# Side-chain swaps in an antibody Fv against epoxide hydrolase EphG

The target is epoxide hydrolase EphG from Mycobacteriaceae: MTYSTLELAALTPAQTVTRFLEAAQNGDTDFAESVLDENLVYQNVGLPTIHGRRAALKVFEPLKRPGFGFEVQIHRTTTNGNTVMNERHDAIVLGPLRLQFWVCGVFEVSDRGTITLWRDYFDMFDMFKATLRGLIAIPLPALRPSF

The starting Fv, numbered sequentially along each chain, is: VH: EVQLVESGGGLVQPGGSLRLSCAASGFTLSKDVMNWVRQAPGKGLEWVGEIDEHPSKLTTHYAESVKGRFTISRDDSKNSLYLQMNSLKTEDTAVYYCAREKFEQRSDDDTPLPSDPWGQGTTVTVSS VL: DIVMTQTPLSLSVTPGQPASISCKSSQSVLSEFGFTLLNWVLQKPGQSPQRLIYEGSRRDSGVPDRFSGSGSGTDFTLKISRVEAEDVGVYYCMQQYNGRTFGQGTKLEIK

Folding the sequences together gives this model.
């Protein structure tokens, strides 16, 4: 399904970003492809930059397997013009492994309602602790993180 | 200043063809959704079709009454919109307007969008 | 195709009095994002059309606040709280949910 420019532009920048993250969580590929700019700059700070919508979407392809997934809990969102920032938890679900960590994101949204920048900041030590907790929780399910 | 000027109208017999032009100035036509709208003599407005570049893909949509007979195109180097009308019928007799659907990413403070006037139109008469 | 039905088709109003125009769609024009994809358009005598209201209730820049749009689902209303001589013309509702469809138009005249 292809969304029209009118529908996409009717969303505020904050709505565009929030609905994109919800689409990623729900596996709504049609919406995700509609709102990501062809020349998207996707950054996870500390890692190499990913250029282009297709490359960014490939990062999430493995998560479409049964028992795998991406989940998000947005705590707050603020905007300045076309720039959106949010504070959230992300969870990467790989079957019995759940990696749950803090993220602060910065997004840019174009006049046509497409995301041109998606930059996530997260702490590598927090990621290490999240990985350790996720692994320990496999045999000890009571320790599995949740939102 | 934003301006739209339609041209190319005239008298044509049923079954004939005609190409309308719409020259845009004051804005870049390819950045907006563009429409053709017509008004038969003494009648109301009727949408004809749209052209939009939706995430790097040019798309067109048409009213059922003209689908298969009319084609919308644009020439970005001339900042111009076109309506190719084939197999014309007497019910296609109308004044034809081109119009921009103005949009910008909606702000969180709900700033109103400005409304631009349409062009003055060009008259197409289909008569035996 | 979505059919848009306006009532009344003609209005004659004393200056300073309110006016109300109704528009009914054959199906919902609410986007899956929750936006009402309905416009109100005015064509003044001898002029090209111009948009007054978008998204059902939001006024374009420069449109006087005596104009208000309301409604949801399939039923929509344009209200003019105090009609002025410059408001004369034909008012159309237009849906943008699937293609575009205009209502028949409502001609507003001054008594």
């Amino acid at each position: 399904m292809t969304y029209s420019t009118l529908e996409l532009a009717a969303l505020t920048p904050a709505q565009t970003v929030t609905r994109f993250l919800e689409a990623a969580q729900n596996g709504d590929t049609d919406f995700a492809e509609s709102v990501l700019d062809e020349n998207l700059v996707y950054q996870n700070v500390g890692l190499p930059t990913i250029h282009g919508r297709r490359a960014a979407l490939k990062v999430f392809e493995p998560l479409k397997r049964p028992g795998f997934g991406f989940e998000v809990q947005i705590h707050r969102t603020t905007t300045n013009g076309n720039t959106v920032m949010n504070e959230r938890h992300d969870a990467i679900v790989l079957g019995p492994l759940r990696l749950q960590f803090w993220v602060c994101g910065v997004f840019e949204v174009s006049d046509r309602g497409t995301i041109t920048l998606w930059r996530d900041y997260f702490d590598m030590f927090d990621m290490f602790k999240a990985t350790l907790r996720g692994l320990i929780a496999i045999p000890l399910p009571a320790l599995r993180p949740s939102f | 200043e934003v301006q739209l000027v339609e041209s190319g109208g005239g008298l044509v017999q049923p079954g004939g063809s005609l190409r309308l032009s719409c020259a845009a100035s004051g804005f870049t036509l390819s950045k907006d959704v563009m429409n053709w709208v017509r008004q038969a003599p003494g009648k109301g407005l009727e949408w004809v079709g749209e052209i939009d570049e939706h995430p790097s893909k040019l798309t067109t949509h048409y009213a059922e009454s003209v689908k298969g007979r009319f084609t919308i195109s644009r020439d970005d180097s001339k900042n111009s919109l076109y309506l190719q009308m084939n197999s014309l019928k007497t019910e296609d007799t109308a004044v034809y307007y081109c119009a921009r659907e103005k949009f910008e990413q909606r702000s969180d403070d709900d700033t109103p969008l400005p409304s631009d006037p349409w062009g003055q139109g060009t008259t197409v008469t289909v008569s035996s | 195709d979505i059919v848009m039905t306006q009532t009344p088709l003609s209005l004659s109003v004393t200056p300073g009095q309110p006016a109300s125009i109704s528009c009914k769609s054959s199906q919902s024009v609410l986007s899956e994002f929750g936006f009402t994809l309905l416009n109100w358009v005015l064509q003044k005598p001898g002029q090209s059309p111009q948009r007054l209201i978008y998204e059902g209730s939001r006024r374009d820049s420069g449109v006087p606040d005596r104009f208000s749009g309301s409604g949801s689902g399939t039923d929509f209303t344009l209200k003019i709280s105090r009609v002025e001589a410059e408001d004369v013309g034909v008012y159309y509702c237009m849906q943008q949910y699937n293609g575009r469809t205009f209502g028949q138009g409502t001609k507003l005249e001054i008594k």

All structures and binding effects described here are computed predictions, not measurements.

## 1. Heavy F103V

If we introduce heavy F103V, what we see is tighter predicted binding. With Phe103 in CDR-H3, the starting design cannot be placed reliably on the target. With valine it can, and heavy Val103 rests against target Thr5 and Arg112. A compact hydrophobic group probably fits where an aromatic ring is too bulky. This candidate becomes the incumbent.

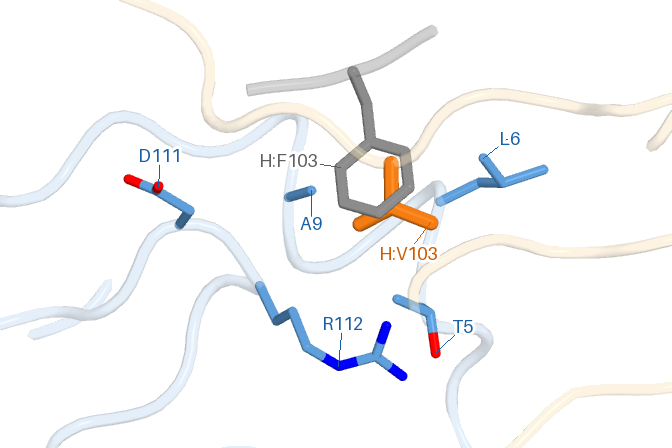
Heavy F103V, with the old side chain in gray, the new one in orange, and target residues including Thr5, Leu6 and Arg112 in blue. Here and below, any dashes link polar atoms that lie close in one sampled model; the text goes by what most predictions agree on, which may be fewer bonds.

## 2. Heavy R106Q

If heavy R106Q is introduced, binding is predicted to weaken sharply. In the incumbent, CDR-H3 Arg106 makes a backbone-to-backbone hydrogen bond with target Ala9, and both packs against target Ala10 and bonds to its backbone. The glutamine candidate has no dependable binding geometry. Glutamine offers the same backbone groups, so arginine's reach or charge may be what holds this stretch in place. Arg106 stays.

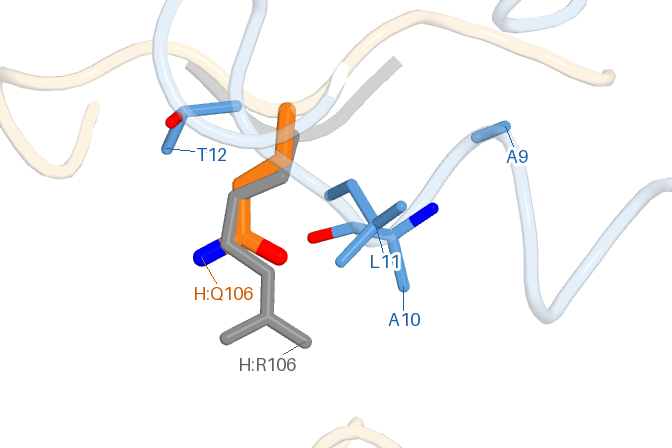
Heavy R106Q beside target Ala9, Ala10, Leu11 and Thr12.

## 3. Heavy H54F

On this prediction, heavy H54F would leave binding about the same. His54 in CDR-H2 hydrogen-bonds to target Thr5 and the backbone of Ser34, and lies against Thr5 and Leu8. Phenylalanine keeps the packing without the bonds, suggesting that a ring covering this surface can be enough. The incumbent keeps histidine.

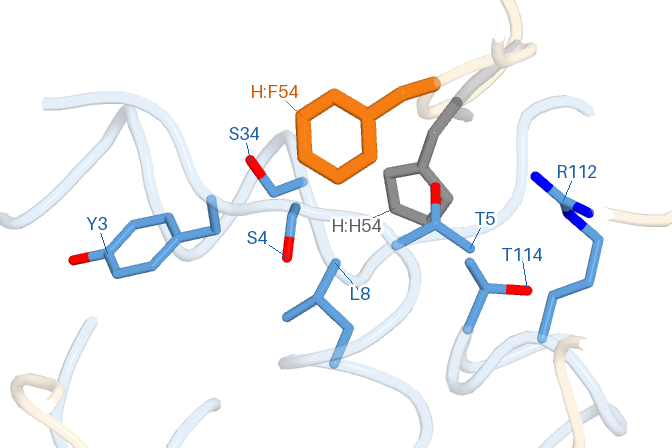
Heavy H54F among target residues including Thr5, Leu8 and Ser34.

## 4. Light E32K

For this binder, light E32K is predicted to be roughly binding-neutral. Glu32 in CDR-L1 hydrogen-bonds to target Tyr3, whereas lysine lies along Met1 and Tyr3. The reversal is tolerated, so the sign of the charge appears to matter little here. The swap is not carried forward.

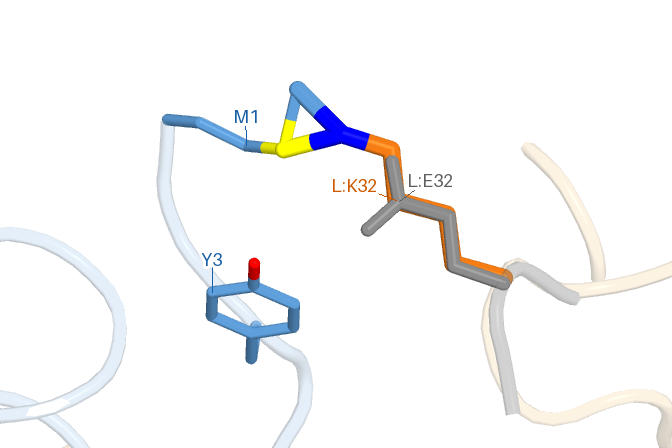
Light E32K with target Met1 and Tyr3.

## 5. Heavy K31D

Predicted affinity for heavy K31D is severely compromised. Lys31 in CDR-H1 hydrogen-bonds through its backbone to target Arg112, and with aspartate no convincing complex emerges. We might expect an acid to suit a nearby arginine, and aspartate could make the same backbone bond, so the contacts do not explain this loss. Lys31 is retained.

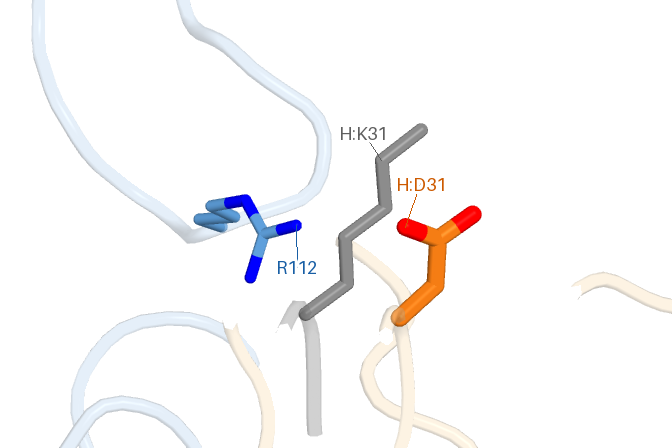
Heavy K31D near target Arg112.

## 6. Heavy S30W

Candidate heavy S30W behaves in the prediction as a binder about equivalent to the incumbent. Serine and tryptophan alike only graze target Arg112, so this CDR-H1 position probably has open space around it. The hydrogen bond from heavy His54 to target Thr5 disappears without evident cost. We keep Ser30.

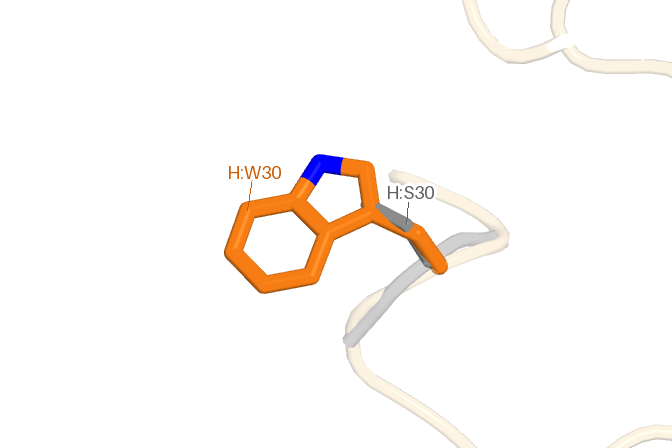
Heavy S30W, with no target residue close enough to be drawn.

## 7. Heavy V103T

If we introduce heavy V103T, we see much looser predicted binding. Valine sits against target Thr5 and Arg112, but threonine leaves the Fv without a reliable placement. The two side chains have nearly the same shape, with a hydroxyl replacing a methyl. The likely cost is therefore polarity, since a hydroxyl that loses its water needs a new hydrogen-bond partner. Val103 stays.

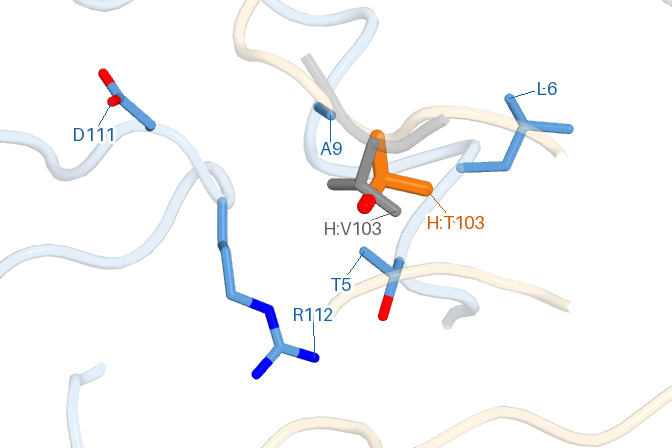
Heavy V103T with target Thr5, Leu6, Ala9, Asp111 and Arg112.

## 8. Heavy V33T

If heavy V33T is introduced, modelled binding weakens greatly. Val33 in CDR-H1 makes a hydrophobic contact with target Leu6, and the threonine candidate yields no trustworthy complex. This is the same methyl-to-hydroxyl change, and a leucine side chain offers a hydroxyl nothing to bond with. We infer that the contact needs to be nonpolar, and the incumbent stands.

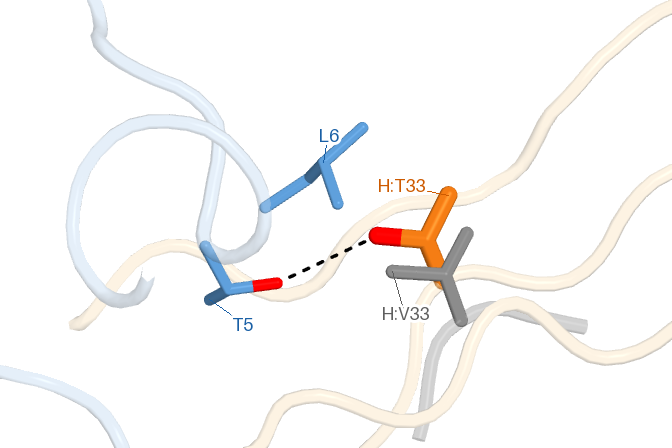
Heavy V33T beside target Thr5 and Leu6.

## 9. Light E32M

On this prediction, light E32M would make binding weaker. Methionine replaces glutamate's hydrogen bond to target Tyr3 with packing, and heavy His54 loses its bond to target Thr5. Neither loss alone explains the result, because each is tolerated in an earlier candidate. Since lysine is acceptable, this position may prefer a charged, well-hydrated side chain of either sign. Glu32 remains.

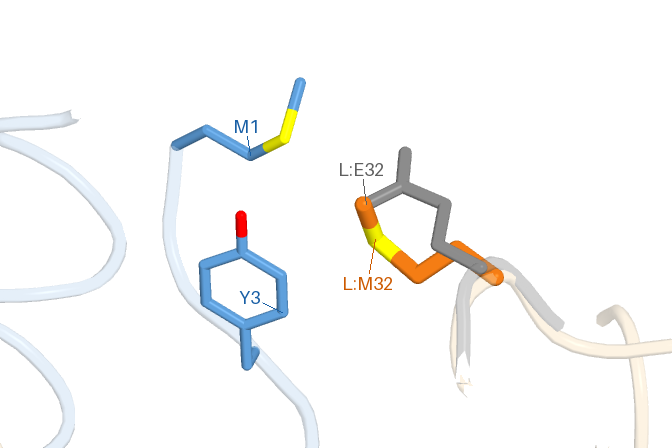
Light E32M next to target Met1 and Tyr3.

## 10. Heavy E101G

For this binder, heavy E101G strongly hinders predicted binding. Glu101 in CDR-H3 packs against target Leu6, a reminder that charged residues also have useful carbon stems. With glycine, the bound arrangement becomes uncertain. Removing the side chain may both uncover Leu6 and make the loop too flexible. We keep Glu101.

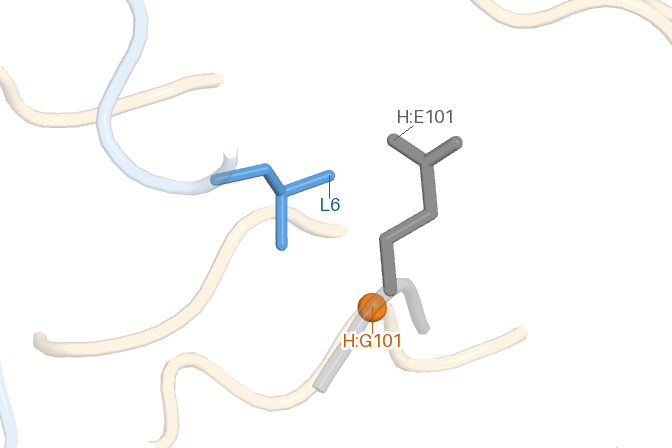
Heavy E101G with target Leu6.

## 11. Heavy V103L

Computed affinity for heavy V103L is compromised, though less than with threonine. Valine's fit against target Thr5 and Arg112 gives way to a complex that cannot be modelled with confidence. Hydrophobicity alone seems insufficient: leucine branches one carbon farther from the backbone and may put its bulk in an awkward place. The incumbent is unchanged.

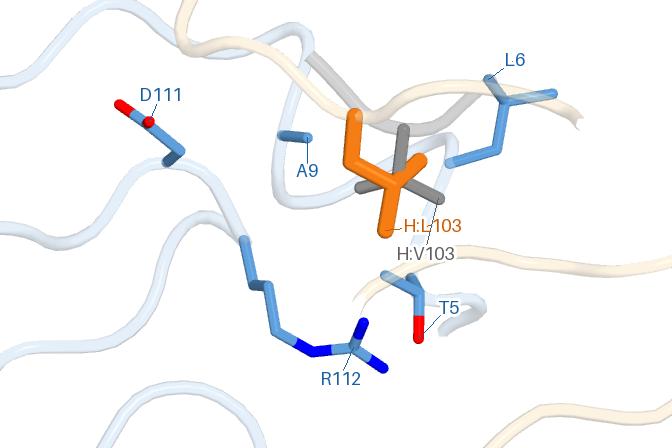
Heavy V103L among target residues including Thr5, Leu6 and Arg112.

## 12. Heavy H54T

Candidate heavy H54T is modelled as a poorer binder. Histidine's contacts with target Thr5, Leu8 and Ser34 vanish, and threonine touches Thr2 instead. Set beside the neutral phenylalanine swap, this suggests that the position needs a side chain large enough to span Thr5 and Leu8. His54 stays.

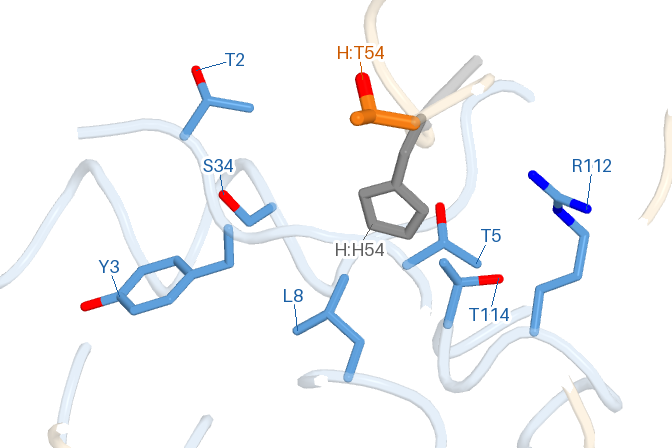
Heavy H54T with target residues including Thr2, Thr5, Leu8 and Ser34.

## 13. Light F33L

If we introduce light F33L, the prediction shows tighter binding. Phe33 in CDR-L1 contacts target Tyr3, Glu7, Leu8, Leu11, Arg19 and Phe31. Leucine keeps the packing with Tyr3, Glu7 and Phe31, and its backbone now hydrogen-bonds to Arg19. Elsewhere, heavy Gln105 comes to lie against target Val109.

The smaller side chain may let the loop settle more comfortably, even though it touches less of the target. This candidate, carrying heavy F103V and light F33L, becomes the incumbent.

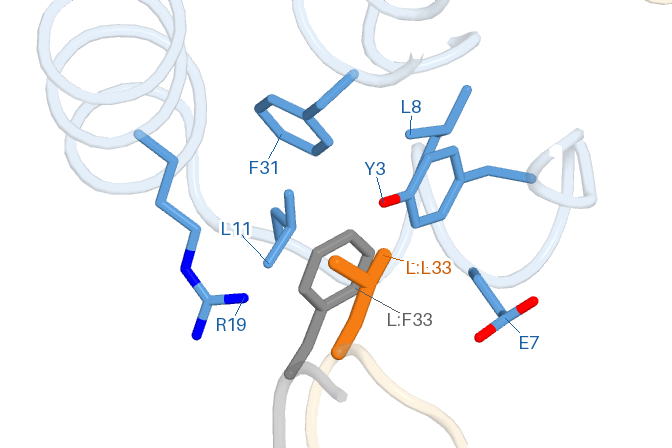
Light F33L with target Tyr3, Glu7, Leu8, Leu11, Arg19 and Phe31.

## 14. Heavy V103I

If heavy V103I is introduced, binding is expected to stay about the same. Isoleucine keeps valine's contacts with target Thr5 and Arg112 and also reaches Leu6, while heavy Val33 loses touch with that leucine. Heavy Ser56 gains packing with target Glu38, and heavy Gln105 trades its contact with target Val109 for hydrogen bonds to the backbones of Leu11 and Gly113.

Isoleucine and valine are both nonpolar and branched at the beta carbon. Phenylalanine, leucine and threonine each lack one of these properties, so the position appears to need both. With no clear gain, we keep Val103.

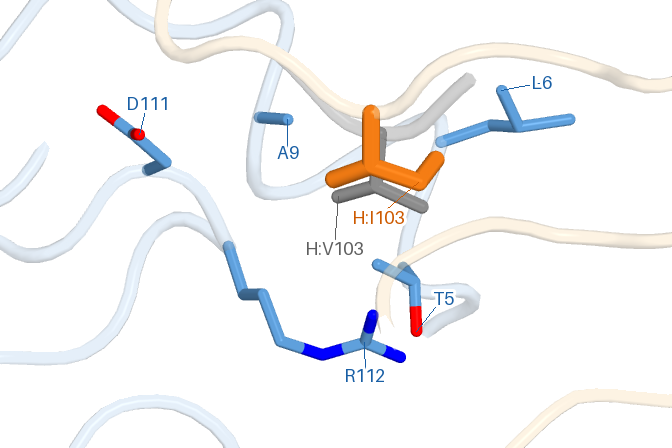
Heavy V103I beside target Thr5, Leu6, Ala9, Asp111 and Arg112.

## 15. Light Q96Y

On this prediction, light Q96Y would make binding stronger. Gln96 in CDR-L3 scarcely reaches target Leu6, whereas tyrosine packs against it. An aromatic face plausibly covers leucine better than a polar amide does. Heavy Ser56 also gains contact with target Glu38, while heavy Gln105 loses its contact with target Val109. The swap joins heavy F103V and light F33L in the new incumbent.

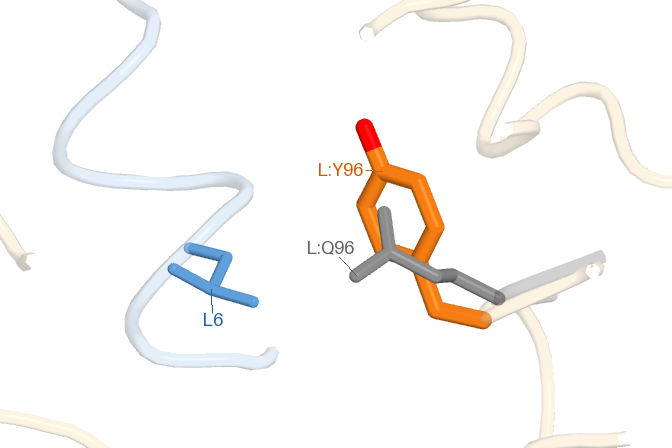
Light Q96Y next to target Leu6.

## 16. Light F35V

For this binder, light F35V is computed to be about binding-neutral. Phe35 in CDR-L1 covers target Ala10 and Leu11, while valine reaches only Ala10. Heavy Asp108 gains packing with target Thr79, and heavy Arg106 loses its hydrogen bond to the backbone of target Ala10. These changes may offset one another, or the ring may contribute little. Phe35 is retained.

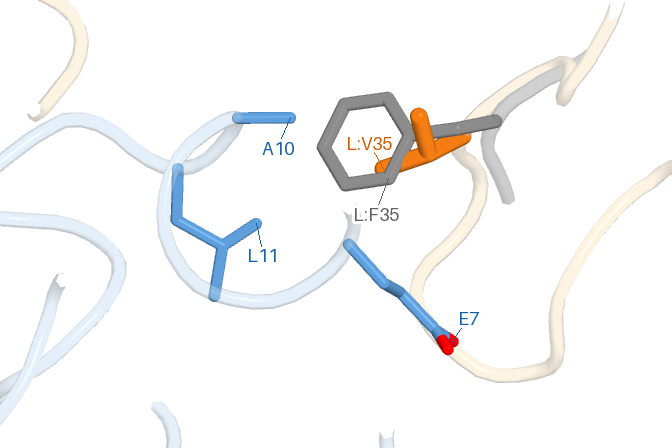
Light F35V with target Glu7, Ala10 and Leu11.

## What EphG wants from a binder

The best design carries heavy F103V, light F33L and light Q96Y. It is predicted to bind far better than the start, although its interface is modelled with only moderate confidence.

Its sequence is: VH: EVQLVESGGGLVQPGGSLRLSCAASGFTLSKDVMNWVRQAPGKGLEWVGEIDEHPSKLTTHYAESVKGRFTISRDDSKNSLYLQMNSLKTEDTAVYYCAREKVEQRSDDDTPLPSDPWGQGTTVTVSS VL: DIVMTQTPLSLSVTPGQPASISCKSSQSVLSELGFTLLNWVLQKPGQSPQRLIYEGSRRDSGVPDRFSGSGSGTDFTLKISRVEAEDVGVYYCMQYYNGRTFGQGTKLEIK

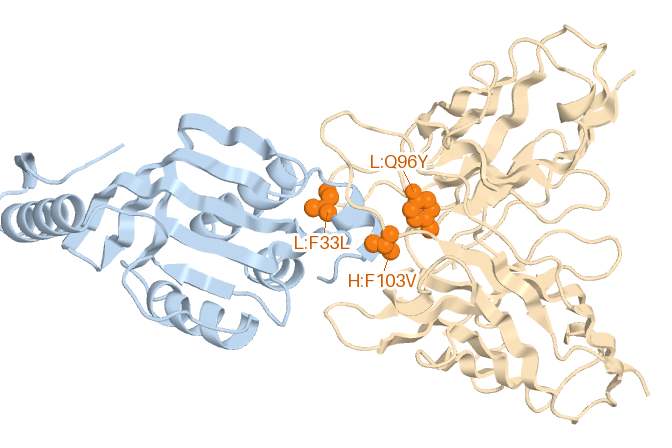
The whole final complex, with the target in pale blue, the binder in pale orange and the side chains that differ from the start as orange spheres.

The predictions favor close-fitting cover for the target's N-terminal helix, especially Thr5 and Leu6. Heavy position 103 does best with a nonpolar, beta-branched side chain, either valine or isoleucine. Heavy Val33, heavy Glu101 and light Tyr96 surround target Leu6, and a histidine or phenylalanine ring at heavy 54 covers target Thr5. At light 33, against target Tyr3, Glu7 and Phe31, leucine is preferred to phenylalanine.

Polar contacts border this packing. The predictions favor keeping heavy Arg106 beside target Ala9 and Ala10, and heavy Lys31 beside target Arg112. The final model also has a salt bridge from heavy Asp52 to target Arg112 and hydrogen bonds from heavy Gln105 to the target backbone, though no swap tests those positions.

There is some latitude: heavy 30 accepts tryptophan, light 35 accepts valine, and light 32 accepts lysine but fares worse with methionine. The predictions argue against threonine at heavy 33, 54 or 103, leucine or phenylalanine at heavy 103, glycine at heavy 101, aspartate at heavy 31 and glutamine at heavy 106.